# Shaping a minibinder for a DUF3189 family protein

The target is a DUF3189 family protein from Negativicutes.

Target sequence: MKIIYCCFAGAHASVVASAIHCGLLPAGCIPTRDHILAVPYYDRTEPELIGKVYFMGMDDKENQIYFAGMKNERARMMAAIMLLLDAAGICRQTYILQDTFPLINFSTKFGGLLSKRIYLTRLGRILSVWGIQRQYEQFVKLVDNVKRRRE

Starting binder: SRALQRLIERQAASVRRQFKNVGQLRMFLNVVKEIVKEPSDALQFRIDVIAAPIVLEKRDGDGSKGNRERIVLSKELKVHLEKVLRRVRAREAA

This is the structural model for those sequences.
């Protein structure tokens, strides 16, 4: 099965969610800042490549875990993808699309803005990671929900 | 049959109309292609119909001619779609 976590730019929420799913980030505690910053692609995806699908890893049931940025209209995009695949006879048990943007708080959004657009990359990363840490239990819950749906 | 081809074409056009620009269409196609890396002829046909505006945009080159945000099926694309459908029917008969 292929599992794709989505957010605005594919740099923060979807990277964190996919990393938790693959076991690169812990489910039982809040990781350190350095641990989150060490996750592949965290705050490092290129804005020109929004829409690119990035592979994060495999889960414990050999599902392929990805993340992508879909900008503002993620719900419409996800619905259109599912409509096409249904019309083509693709079983919904072969894939999952999960939006992670509802979990992003202001601290993470503002940190991402600073790091990507205003030359304050270090401060922006610190602020975005702090926002992730404050919401970490919600990320774990989202991933647990997806893991139950993969079965 | 030709009714099935028209249904598929209408469904693909309906999906395509949901996108405001070529960039959204590319994002959509990237995800679809990742989910199904070796698509059936039927899915590949739908993908080709949806992707046609990207192909036409590149052929025009500089983009100075008219509005390219609209998605239009050409005669060449319809001929291609008919060939794909013919292959699908032949495989089902075997």
């Amino acid at each position: 099965m292929k599992i794709i976590y989505c957010c605005f730019a594919g740099a923060h929420a979807s990277v964190v969610a996919s990393a938790i799913h693959c076991g690169l980030l812990p489910a039982g505690c809040i990781p350190t800042r350095d641990h989150i910053l060490a996750v592949p692609y965290y705050d490092r995806t290129e804005p020109e490549l929004i829409g690119k699908v990035y592979f994060m890893g495999m889960d414990d049931k050999e599902n392929q875990i990805y993340f992508a940025g879909m900008k503002n209209e993620r719900a419409r995009m996800m619905a259109a993808i599912m409509l096409l695949l249904d019309a083509a006879g693709i079983c919904r048990q072969t894939y999952i699309l999960q939006d992670t943007f509802p979990l992003i708080n202001f601290s993470t959004k503002f940190g991402g803005l600073l790091s990507k657009r205003i030359y304050l990359t270090r401060l922006g990363r610190i602020l975005s990671v702090w926002g992730i840490q404050r919401q970490y239990e919600q990320f774990v819950k989202l991933v647990d929900n997806v893991k139950r749906r993969r079965e | 049959s030709r009714a099935l081809q028209r249904l598929i074409e209408r469904q693909a056009a309906s999906v395509r109309r949901q996108f405001k620009n070529v960039g959204q269409l590319r994002m959509f196609l990237n995800v679809v292609k990742e989910i199904v890396k070796e698509p059936s002829d039927a899915l590949q046909f739908r993908i080709d119909v949806i992707a046609a505006p990207i192909v036409l945009e590149k052929r025009d080159g500089d983009g100075s001619k008219g509005n390219r945000e609209r998605i239009v099926l050409s005669k060449e694309l319809k001929v291609h779609l008919e060939k794909v459908l013919r292959r699908v029917r032949a495989r089902e008969a075997a």

All structures and outcomes here are computed predictions, plausible but untested by experiment.

## The hydrophobic center and its rim

The first design, K20R/F28Q/K37R, is predicted to be deleterious. In the starting binder, F28 on helix 2 rests against target M77, A80, I81 and L84. In the binder's loops, K20 forms a salt bridge with target E73, and K37 grazes target K2. The variant has no reliable pose, so its contacts are unknown. Both arginines preserve charge, making polar glutamine on a hydrophobic patch the likeliest culprit. The starting binder remains the incumbent, the best design so far.

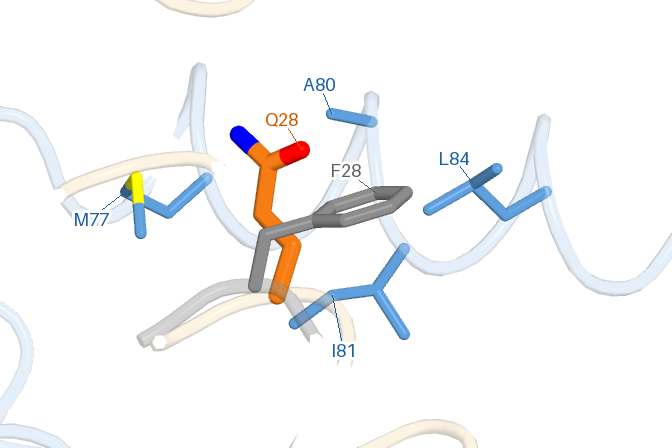
F28Q, with the old side chain in gray, the new one in orange, and target M77, A80, I81 and L84 in blue. Only one of the repeated predictions is pictured each time, with dashes for its possible hydrogen bonds; the description keeps to bonds found in a majority of the models.

Q11E/Q24L/R46L is also predicted to be deleterious. Binder Q11 originally touches target A87, and Q24 touches target M77. From helix 3, R46 lies against target L84 and A87 and hydrogen-bonds to the A87 backbone. A leucine side chain cannot make that bond, but without a dependable pose the blame cannot be divided.

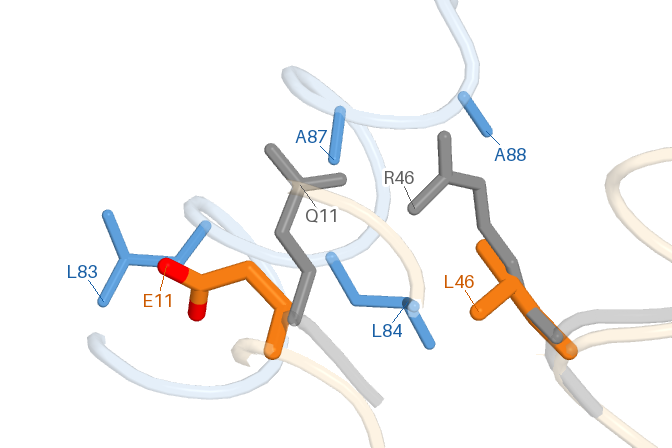
R46L and Q11E beside target L83, L84, A87 and A88.

For N30L/L43M, the prediction is deleterious. Binder N30 hydrogen-bonds to the backbone of target G51, while L43 fits against target L84, L85 and A88. The new placement is uncertain. Losing the amide could remove an anchor, and flexible methionine may fit less snugly than leucine.

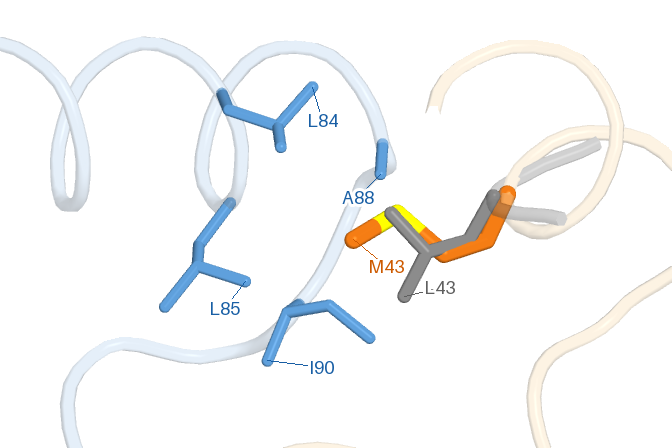
L43M among target L84, L85, A88 and I90.

G23E/R46L/R70I is predicted to be neutral, so the incumbent stays. On binder helix 2, E23 gains a salt bridge to target K71 where glycine had no lasting contact. L46 still touches target L84 but loses A87 and its hydrogen bond, and binder position 70 stays off the interface. The gain and loss may cancel.

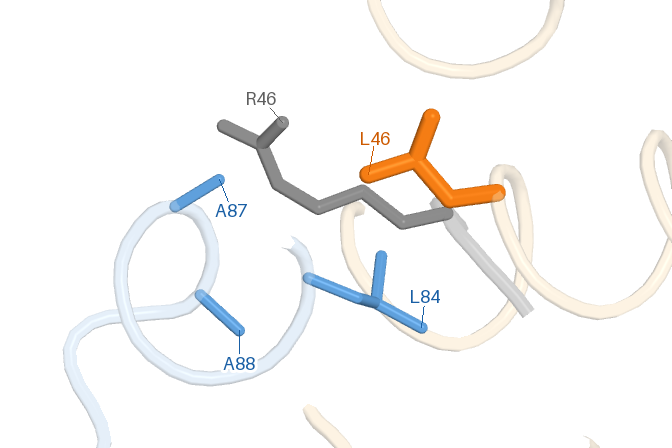
R46L facing target L84, A87 and A88.

## Around target M77 and the G51 loop

The pair F19Y/Q24Y is predicted to be deleterious. Both original binder residues lean on target M77, and the variant cannot be placed with confidence. An added hydroxyl at 19 and a bulky ring at 24 may be hard to accommodate around the same methionine.

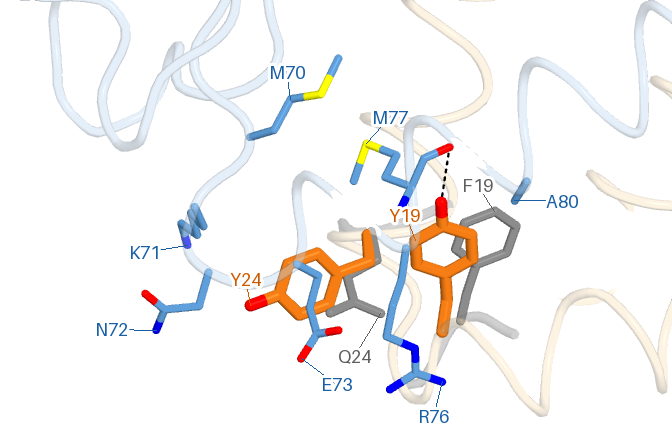
Q24Y and F19Y near target M70, E73, R76, M77 and A80.

A deleterious effect is predicted for F28Y/R46K, which yields no trustworthy pose. Tyrosine would bring a hydroxyl to the nonpolar patch around target I81 and L84, echoing the polarity of F28Q. Lysine keeps the charge of R46 but may reach the backbone of target A87 less readily.

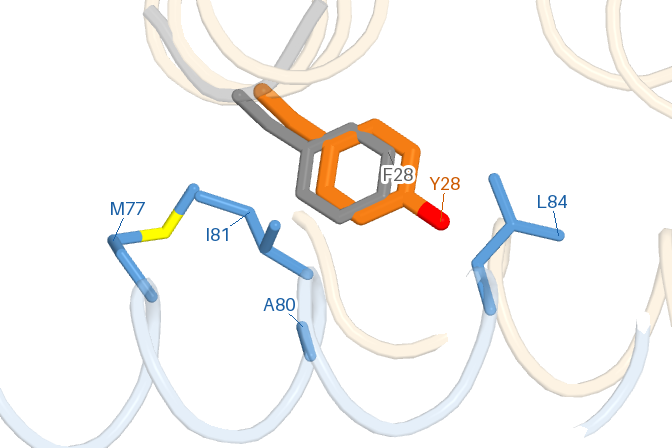
F28Y against target M77, A80, I81 and L84.

Q18D/F19Y/N30G is predicted to be deleterious. Binder Q18, on helix 1, normally lies along target R76 and A80, which shorter aspartate may not reach. Y19 again adds polarity near target M77. Glycine removes the side chain that bonds to target G51 and could loosen helix 2. With the pose unresolved, these remain inferences.

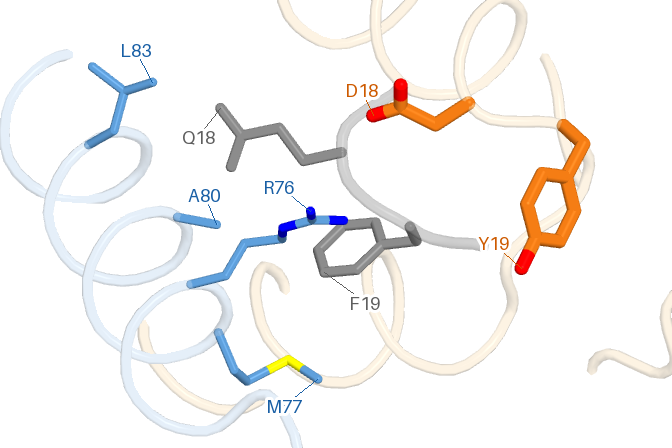
Q18D and F19Y overlaid on the incumbent's pose, with target R76, M77, A80 and L83.

With Q18M/M27L/F28L, the predicted effect is deleterious. Binder M27 originally spans target I50, G51, M70 and K71, and the variant's contacts are uncertain. All the replacements are nonpolar, so hydrophobicity alone seems insufficient. Leucine at 28 may cover the central patch less fully than phenylalanine.

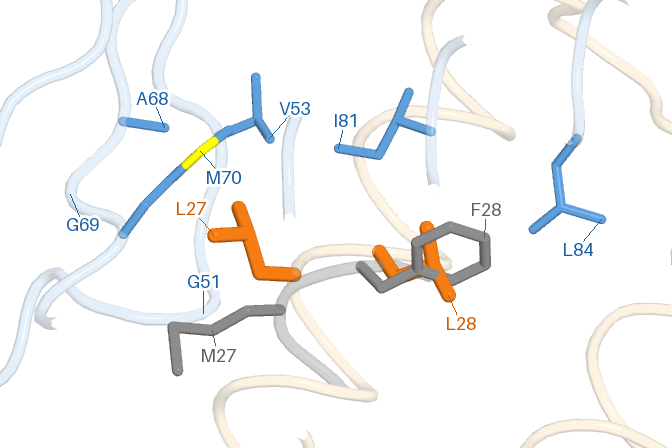
M27L and F28L with target G51, V53, M70, I81 and L84.

M27I/K33F is predicted to be strongly beneficial and becomes the incumbent. Binder I27 keeps target G51, M70 and K71 and trades I50 for M77. Elsewhere, binder V15 gains contact with target A80 and L84, and R26 hydrogen-bonds to the backbone of target I50. Isoleucine branches closer to the backbone than methionine or leucine, which may seat helix 2 better. Binder position 33 makes no lasting target contact before or after, but F33 could help through the fold, so the credit belongs to the pair.

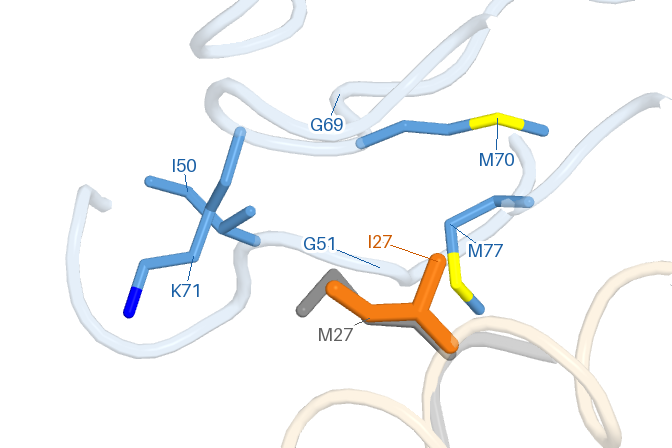
M27I amid target I50, G51, M70, K71 and M77.

## The helices behind the contact surface

V55K/S74L is predicted to be strongly deleterious relative to the new incumbent. Neither V55 on binder helix 3 nor S74 on helix 4 steadily touches the target, and the variant lacks a credible pose. Contacts do not explain this result, though a disturbed binder fold might.

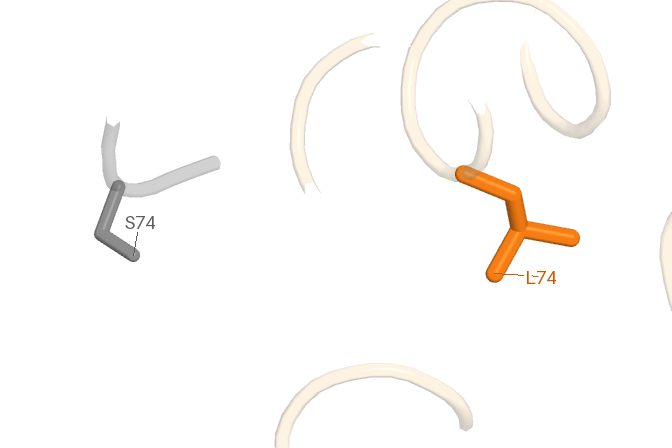
S74L overlaid on the incumbent's pose, with no target residue close enough to draw.

The prediction for I8V/P39D/P53L is strongly deleterious. None of the original residues holds a target contact. Afterward, V8 skims target A87, D39 skims target I90, and L53 stays clear. Binder F45 gains target L85 and A88, but V15 loses target L83 and L84, and Q18 loses target A80. Replacing the prolines may reshape the backbone at helix 1's expense.

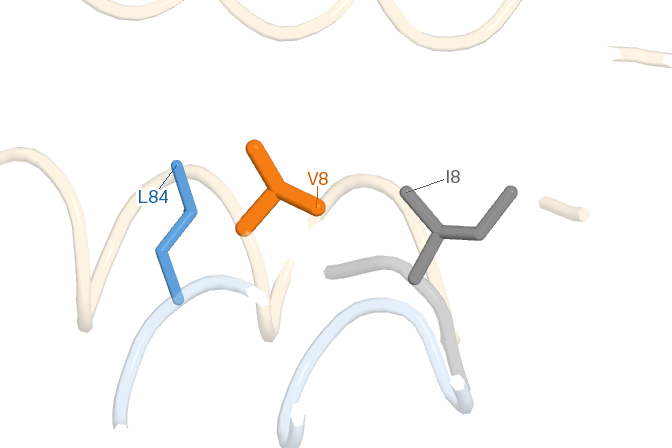
I8V near target L84, with the incumbent overlaid on the variant's pose.

## The binder's first loop and helix 2

R17E/F19W/L43M is predicted to be strongly deleterious. The binder adopts a different pose. Where F19 met target M77 and A80, W19 sits against target K2, L85, I90 and Y95. Binder position 17 loses its backbone hydrogen bond to target R76, and position 43 gives up target L84 and A88 for a glancing touch on L83. Tryptophan, like tyrosine, may fit poorly in phenylalanine's original site.

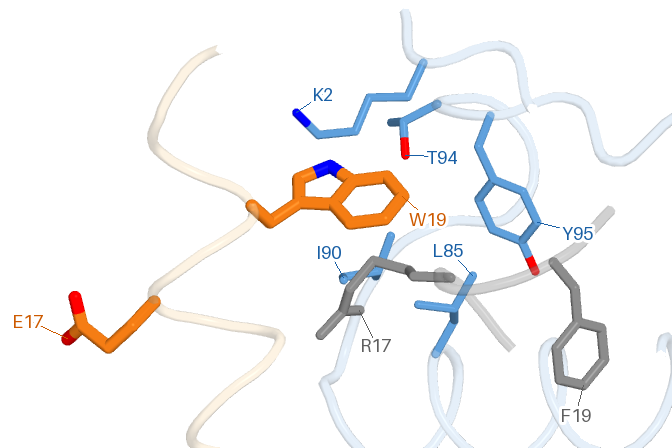
F19W and R17E with target K2, L85, I90, T94 and Y95, the incumbent overlaid on the variant's pose.

A strongly deleterious outcome is predicted for Q24K/N30V, and no clear pose emerges. Lysine would put a charge beside target M77 and near target K71. Valine favors helices only weakly and, like leucine and glycine before it, cannot supply N30's hydrogen bond to target G51.

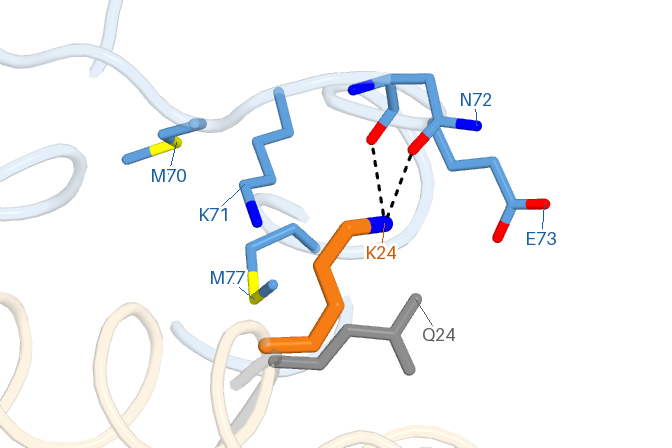
Q24K beside target M70, K71, N72, E73 and M77.

## The flanks of the interface

S14A/V72A/L81Q is predicted to be beneficial and is carried forward into the incumbent. The alanines give up S14's faint contact with target L83 and V72's contact with target L49, while binder position 81 stays off the interface. Binder Q18 also releases target R76, and R26 loses its bond to target I50. These losses do not explain the improvement; alanine's preference for helices may contribute.

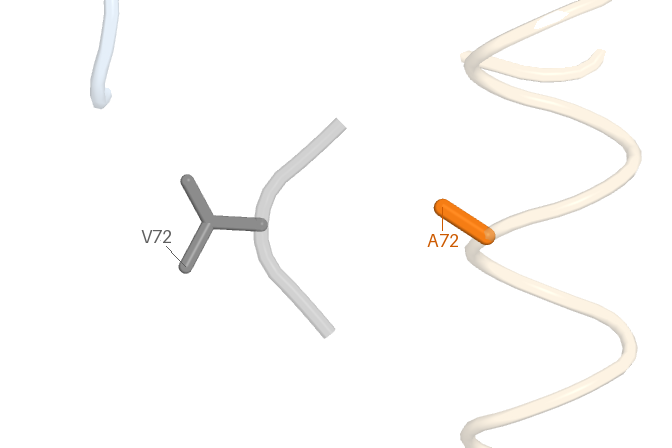
V72A, with the incumbent overlaid on the variant's pose and no target residue within drawing range.

R46L/R87E is predicted to be strongly deleterious. L46 preserves contact with target L84, A87 and A88 but loses the hydrogen bond to the A87 backbone. Binder position 87, on helix 4, reverses charge without engaging the target. The missing bond is a plausible cost, perhaps offset in the earlier neutral design by E23's salt bridge, but R46L is never tested alone.

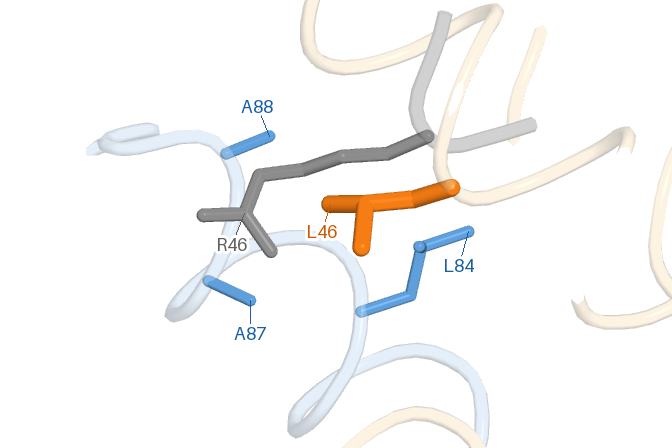
R46L alongside target L84, A87 and A88.

For R17E/R87E, the predicted effect is deleterious. Binder position 17 keeps its hydrogen bond to target R76, which it makes through its backbone, and Q18 regains contact with that arginine. Contacts offer no explanation. The charge reversals may upset the binder's own electrostatics, so R87E could share the blame in the previous design too.

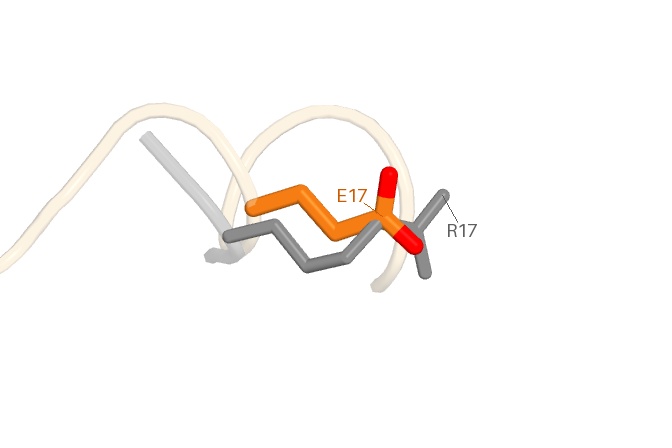
R17E, with no target residue near enough to show.

## What this target wants

The best design combines M27I/K33F with S14A/V72A/L81Q. Together they are predicted to be strongly beneficial relative to the start, and the interface is modelled with confidence.

Final binder: SRALQRLIERQAAAVRRQFKNVGQLRIFLNVVFEIVKEPSDALQFRIDVIAAPIVLEKRDGDGSKGNRERIALSKELKVHQEKVLRRVRAREAA

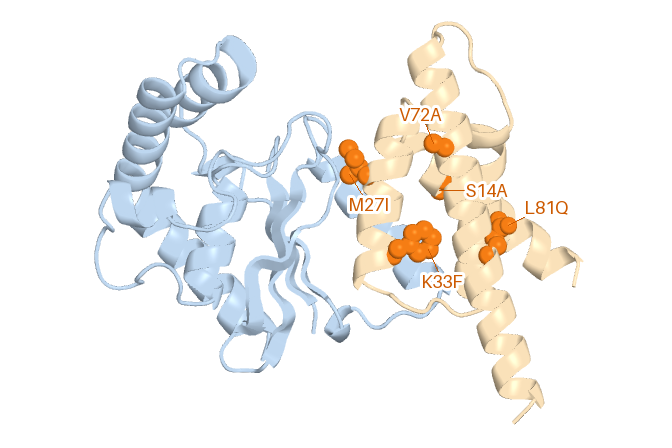
The final complex, with the target in pale blue, the binder in pale orange and the mutated side chains as orange spheres.

The predictions favor a closely fitted hydrophobic face. Binder F28, V31 and V32 cover the area around target I81, while L43 and I50 meet target L84. Binder F19 and branched I27 flank target M77, beside uncharged Q24. At the edges, V15 reaches target L83 and L84, I35 reaches target I4, L85 and Y95, and V36 touches target I90.

They also favor polar anchors at the rim: N30's amide to the backbone of target G51, and R46 to the backbone of target A87. The best design retains K20's salt bridge to target E73 and E34's hydrogen bonds to target K2 and Y66.

Because mutations always come in groups, the cautions are tentative. The predictions argue against polar or smaller residues at binder position 28, larger rings at 19, and replacing Q24, N30 or L43. The prolines and supporting helices also deserve care, since mutations away from the interface can carry large predicted costs.